Interviewer: The target is the putative pre-16S rRNA nuclease from Pelagibacter ubique: MITIEDFKIKHTNKVRFIGLDLGSKRIGVSICDERQSIATPFKTINKTNTNELIDELKIIIKDNNIGGIIVGNPVNMDGSLGRSAQSVNDVASNISKSIDLPVILWDERLSTVGAFNLSSLLDVNVSKRVKTIDQNAAAFILQGAIDFLNN

The starting minibinder is: QRYEPYGADNGEWFTRLVLAWLEGGEDEEVVLTYLQIVVRGASPENAERIRELLERALRARSPEEKRELARQMGEVFERAVREIEARRRAAQ

A model of the two together, with the target as the first chain:
């Protein structure tokens, strides 16, 4: 794995990325355009083990000409590690060892910095429902990362 | 089938998605996800228009109001996508 700052120096603007929201049982997948302008929800993978996840990711990567993988790092808003942050690092490390593409952890708190958003219009339950759809969560992760990389 | 907002007919696609939500309650989370994605990169003017339209959509009751709001949301969505794409091309 590499840091997102190191990747910003090295990355190219002519490849698509995927974003991953690594849940214990379900993995949200998002994808962006070749200009890395807009992330969209793509699919949800039902995870039985890391090797099967990696096999499915390899298919997506080949079929869509993916040049990088952004993995959400679920850090609490106060900066402390959430209960799943260590598991996310373990799975991301295994992906990085098995797939010959850059794998970057993205701090999900950075996705809201300096950006207008609609959260003030949504009650907490609606906002939670949006984020609980796995591929939607992955789209927010990827959008935050591609905004950082290309700003 | 058209899940990518950077297609040529994204305004019409989004209009239909919003209308399905407002008339049938379908895919609310998908609509809100796409709006939240584009609002971050939209101009301040279009971001505020998205906010205003969403506020009205959450309160909409009549079919005519719903159809007009869906059309306006499709238009502002398309403008926001164009702004984002234009900024990325200018930065490259």
């Amino acid at each position: 794995m590499i840091t997102i700052e190191d990747f910003k120096i090295k990355h190219t603007n002519k490849v698509r990325f995927i974003g991953l929201d690594l849940g214990s049982k379900r993995i949200g997948v998002s994808i962006c355009d070749e200009r890395q302008s807009i992330a969209t929800p793509f699919k949800t993978i039902n995870k039985t083990n890391t090797n099967e996840l990696i096999d499915e990711l390899k298919i997506i990567i080949k079929d869509n000409n993916i040049g990088g993988i952004i993995v959400g790092n679920p850090v609490n808003m106060d900066g402390s590690l959430g209960r799943s942050a260590q598991s996310v690092n373990d799975v991301a490390s295994n992906i990085s060892k098995s797939i010959d593409l850059p794998v970057i952890l993205w701090d999900e708190r950075l996705s809201t910095v300096g950006a207008f958003n609609l959260s003030s219009l949504l009650d907490v339950n609606v906002s939670k429902r949006v984020k609980t759809i796995d591929q939607n969560a992955a789209a927010f992760i990827l959008q935050g990362a591609i905004d950082f990389l290309n700003n | 089938q058209r899940y990518e907002p950077y297609g040529a007919d994204n305004g019409e696609w989004f209009t239909r998605l919003v209308l399905a939500w407002l008339e049938g309650g379908e895919d609310e989370e998908v609509v809100l996800t796409y709006l939240q994605i584009v609002v971050r990169g939209a101009s301040p003017e279009n971001a505020e228009r998205i906010r205003e339209l969403l506020e009205r959509a959450l309160r909409a009751r009549s079919p005519e109001e719903k159809r007009e709001l869906a059309r306006q949301m499709g238009e502002v969505f398309e403008r926001a996508v164009r702004e984002i794409e234009a900024r990325r091309r200018a930065a490259q």

Designer: All structures and binding effects here are computed predictions, not laboratory measurements.

Interviewer: Quick check on binder change I37V: gain, loss, or wash?

Designer: A predicted loss. I37, in helix 2, rests against target F140 and Q143, while valine yields no reliable pose. Removing a methyl group may loosen that fit. The starting design remains the incumbent.

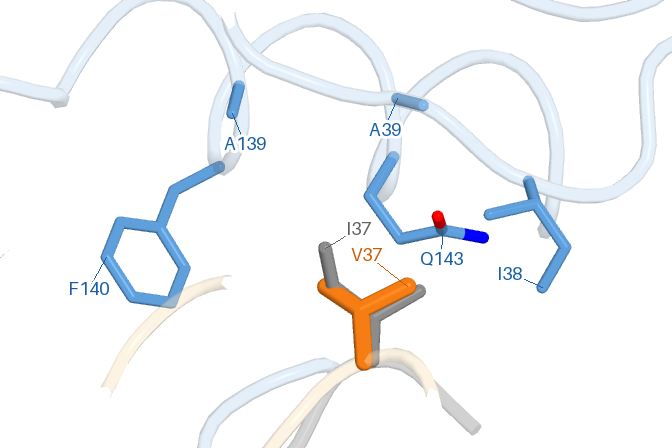
I37V near target F140 and Q143, with the old side chain gray, the new orange and target residues blue. Throughout, dashed lines are the polar contacts of just the one model drawn; some don't hold up in repeat predictions, and the text doesn't count them.

Interviewer: Consider R40V. Does it raise, lower, or preserve binding?

Designer: It roughly preserves predicted binding, so the incumbent stays. R40, in helix 2, hydrogen-bonds to target S111's backbone and touches A115. Valine makes no lasting contact, but the binder shifts and its Y6 gains hydrogen bonds, perhaps compensating.

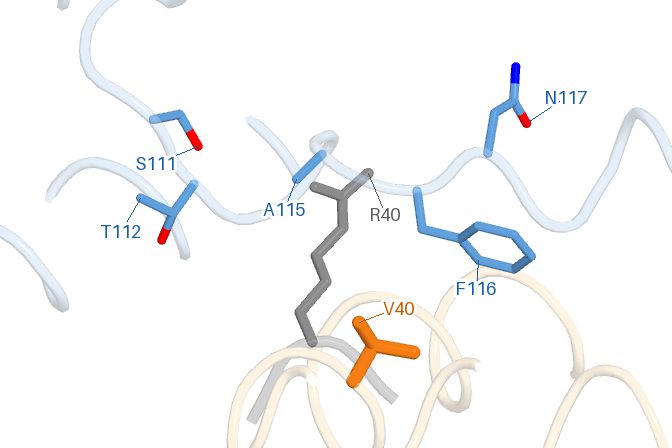
R40V near target S111, A115 and F116.

Interviewer: Is binding better after R89Y, or not?

Designer: Not better; predicted binding is about unchanged. In helix 4, tyrosine replaces a like-charge encounter with target R35 by a hydrogen bond. That looks favorable, but losses elsewhere, including binder V81 against target I38, may offset it. We keep arginine.

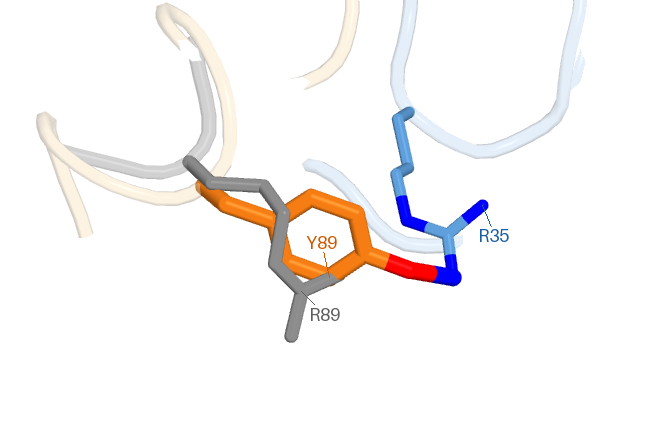
R89Y beside target R35.

Interviewer: Would I be glad or sorry to order Q92F?

Designer: Probably sorry; predicted binding worsens. The terminal Q92 touches target N13 and hydrogen-bonds to R35's backbone. Phenylalanine's side chain cannot make that bond, which may explain its uncertain docking.

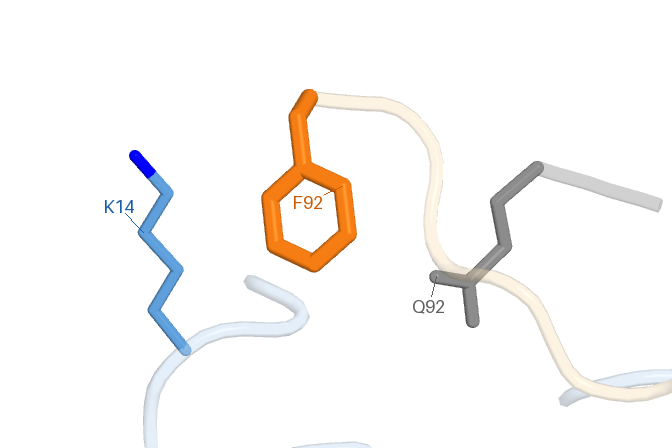
Q92F near target K14, with the old binder overlaid on the new pose.

Interviewer: If we introduce V39F, should we expect improvement?

Designer: Yes, improvement is expected, and this becomes the incumbent. V39, in helix 2, touches target F116 and L118. Phenylalanine concentrates on F116, which binder I50 now also reaches. An aromatic ring plausibly covers this hydrophobic surface better.

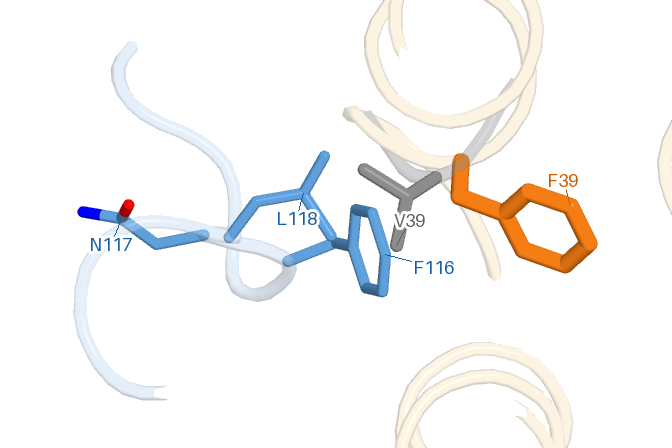
V39F beside target F116 and L118.

Interviewer: R2H: gain, loss, or wash?

Designer: A slight predicted gain, carried forward. R2, in the N-terminal loop, has no stable partner. Histidine hydrogen-bonds to target P41's backbone and lies against F42, so a compact polar ring seems to suit this spot.

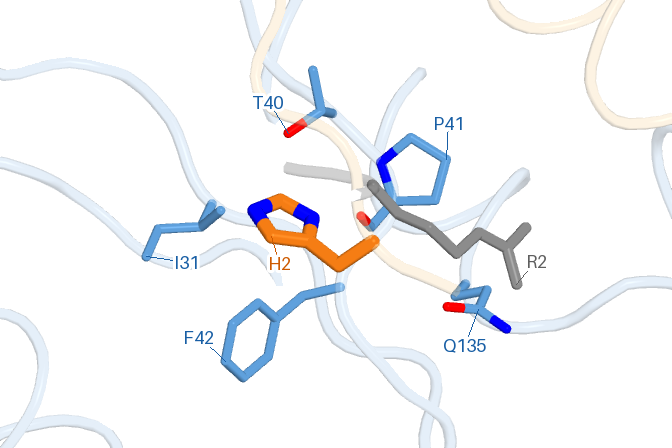
R2H beside target P41 and F42.

Interviewer: Does E4P raise, lower, or preserve binding?

Designer: It roughly preserves modelled binding. The loop's salt bridge to target R16 gives way to a proline grazing target T40. Binder H2 loses its contacts, but binder Y6 gains a hydrogen bond to R16, possibly balancing things. The incumbent stays.

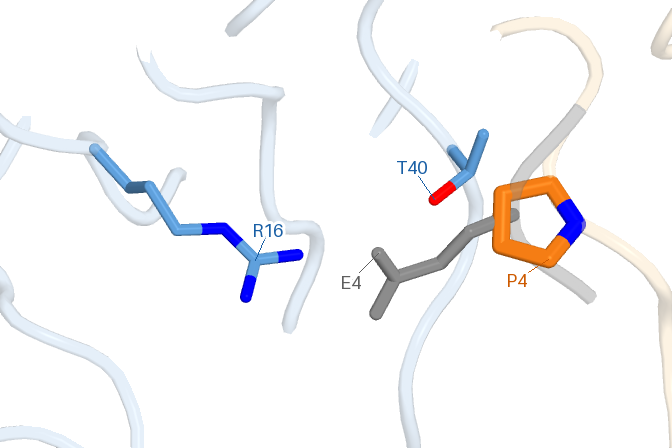
E4P near target R16 and T40.

Interviewer: Is binding better after I37N, or not?

Designer: It's predicted to be far worse. Isoleucine's packing against target F140 and Q143 gives way to an uncertain pose. Asparagine is similar in size but polar, suggesting that hydrophobic character matters here.

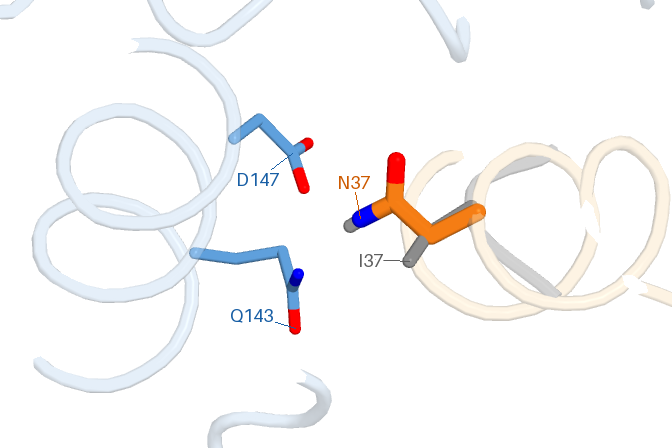
I37N near target Q143 and D147, with the old binder overlaid on the new pose.

Interviewer: Would I be glad or sorry to order E85Q?

Designer: Probably glad; predicted binding improves, making this the incumbent. Both side chains only graze target S37 from helix 4, so direct contacts don't explain it. Binder R89 does lose its like-charge approach to target R35, which may help.

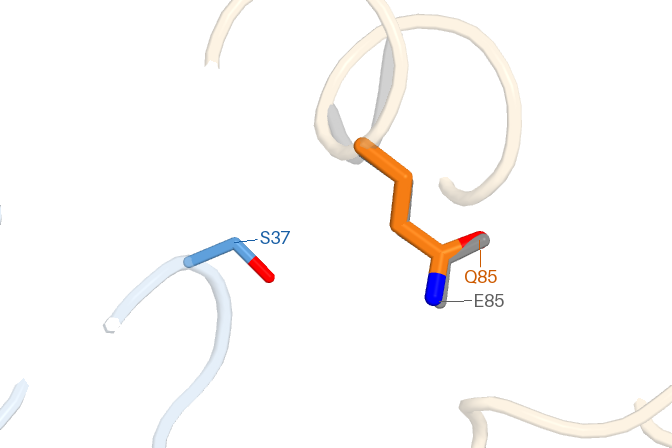
E85Q beside target S37.

Interviewer: Should we expect improvement from Y34M?

Designer: No, expect a decline. Y34, in helix 2, covers target T40 and P41, whereas methionine reaches only T40. Binder H2 also loses its hold on target P41 and F42. The broad ring may support this region better than a flexible chain.

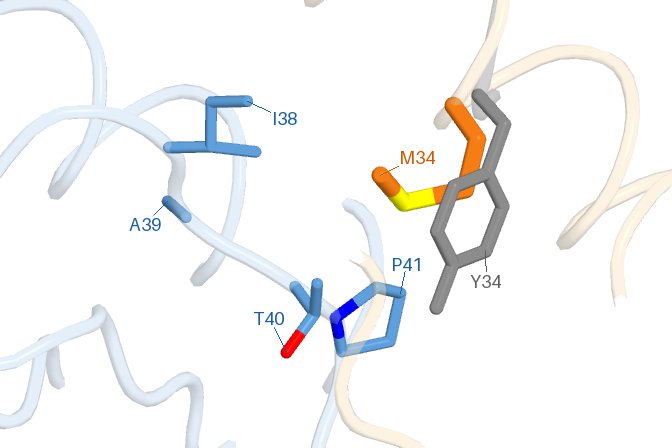
Y34M beside target T40 and P41.

Interviewer: Quick check on Y6I: gain, loss, or wash?

Designer: A predicted gain, and the new incumbent. The loop tyrosine contacts target D33 and I38 and hydrogen-bonds to their backbones. Isoleucine sits against target D33 and T40, its own backbone bonding to R16.

The pose shifts: binder Y3 meets target F42 and binder P5 meets target I31, while the binder's H2 hydrogen bond and E4 salt bridge disappear. The smaller side chain may let the loop settle into better packing.

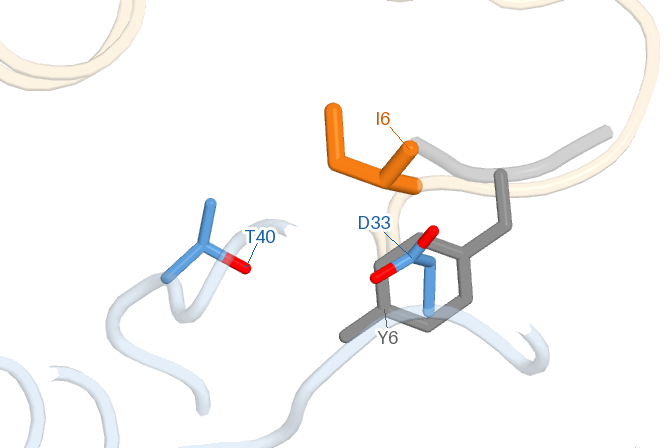
Y6I near target D33 and T40, with the old binder overlaid on the new pose.

Interviewer: Consider I37V on this incumbent. Does it raise, lower, or preserve binding?

Designer: It lowers predicted binding sharply. I37 now rests on target T40. Valine meets target Q143 instead, and the binder moves, losing contacts made by its Y3, P5 and I6. Isoleucine's full shape may help position the whole interface.

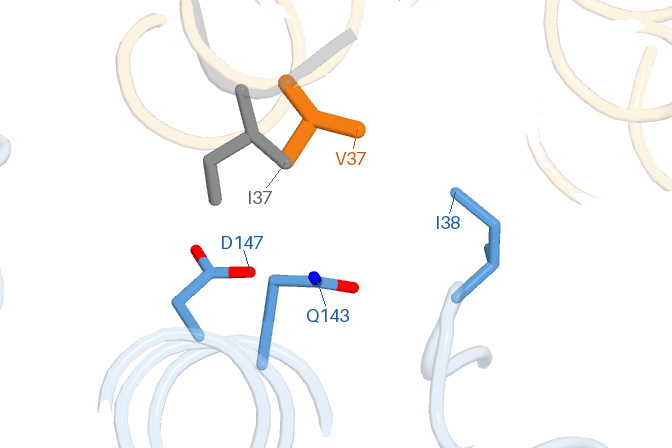
I37V near target I38, Q143 and D147, with the old binder overlaid on the new pose.

Interviewer: Is binding better after Q36W, or not?

Designer: Not better; about the same is predicted. Q36, in helix 2, touches target F116 and bonds to its backbone. Tryptophan bonds to target V113's backbone and reaches S127, V130 and F140. However, in the shifted pose binder F39 leaves target L118 and L121, perhaps cancelling the benefit. We keep glutamine.

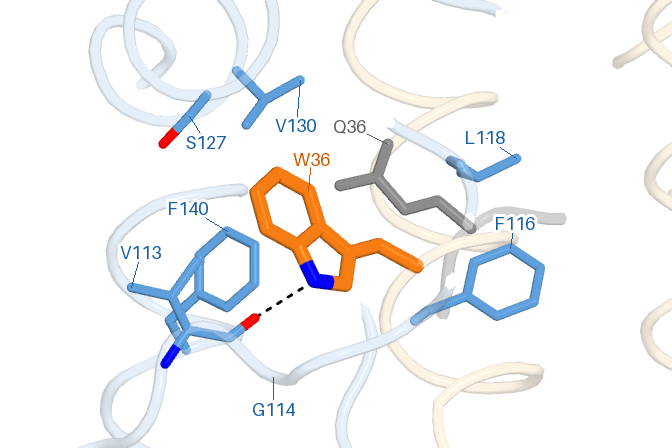
Q36W among target V113, F116, S127, V130 and F140.

Interviewer: Would I be glad or sorry to order V81Y?

Designer: Probably sorry; predicted binding is far worse. V81, in helix 4, nestles against target I38, while tyrosine gives no dependable pose. This nonpolar contact may lack room for a large ring.

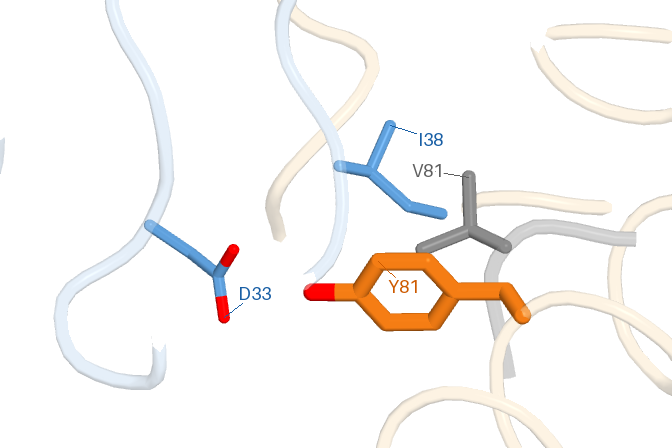
V81Y near target D33 and I38.

Interviewer: If we introduce I37W, should we expect improvement?

Designer: No, expect a steep decline. Isoleucine sits on target T40, but with tryptophan the binder cannot be placed reliably. Smaller, polar and larger replacements all fare worse, suggesting a need for both shape and hydrophobicity.

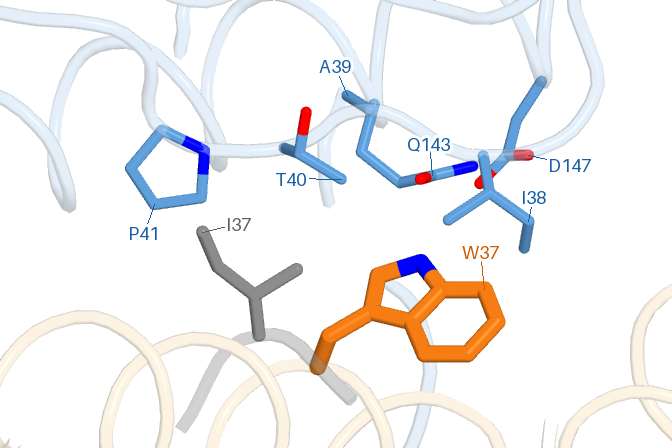
I37W near target T40, P41 and Q143.

Interviewer: E55K: gain, loss, or wash?

Designer: A large predicted loss. E55, in helix 3, touches target L122 and hydrogen-bonds to D123's backbone. Lysine keeps the packing but loses the bond, and binder Y3, L32 and Q36 lose contacts elsewhere. Although lysine might seem attractive near an aspartate, this position appears to need glutamate's hydrogen-bond acceptor.

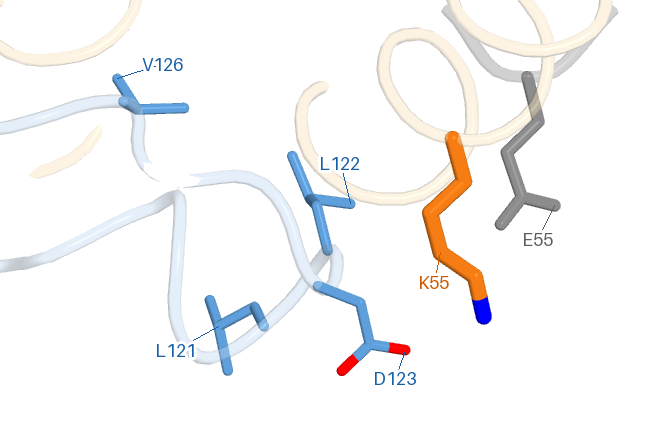
E55K beside target L122 and D123.

Interviewer: Which design is best overall?

Designer: The one carrying V39F, R2H, E85Q and Y6I. It is predicted to bind far better than the start, with a confidently modelled interface. Its sequence is: QHYEPIGADNGEWFTRLVLAWLEGGEDEEVVLTYLQIVFRGASPENAERIRELLERALRARSPEEKRELARQMGEVFERAVREIQARRRAAQ

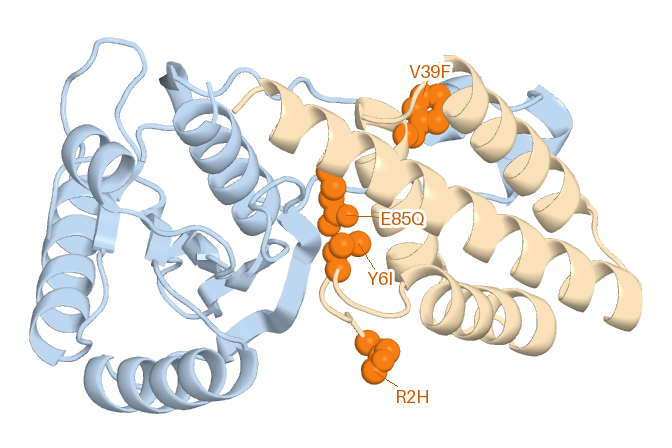
The final complex, with the target pale blue, the binder pale orange and the changed side chains as orange spheres.

Interviewer: What does this target want from a binder?

Designer: The predictions favor closely fitted hydrophobic side chains along target I38 to F42: isoleucine at binder positions 6 and 37, tyrosine at 34 and compact valine at 81. Across target F116 to D123, they favor an aromatic ring at binder position 39 and a backbone-bonding glutamate at 55.

In helix 4, they favor neutral Q85, which in the final model hydrogen-bonds to target D33. Binder R88 forms a salt bridge with target D147, though no change tests it, and polar Q92 ends up bonding to target N150. Histidine at binder position 2 is a weaker preference, with no steady contact in the final pose.

They argue against resizing position 37 or making it polar, adding bulk at 81, reversing the charge at 55, and placing methionine at 34 or phenylalanine at 92. New local contacts, as at 36 and 89, may bring no predicted gain when others are lost elsewhere.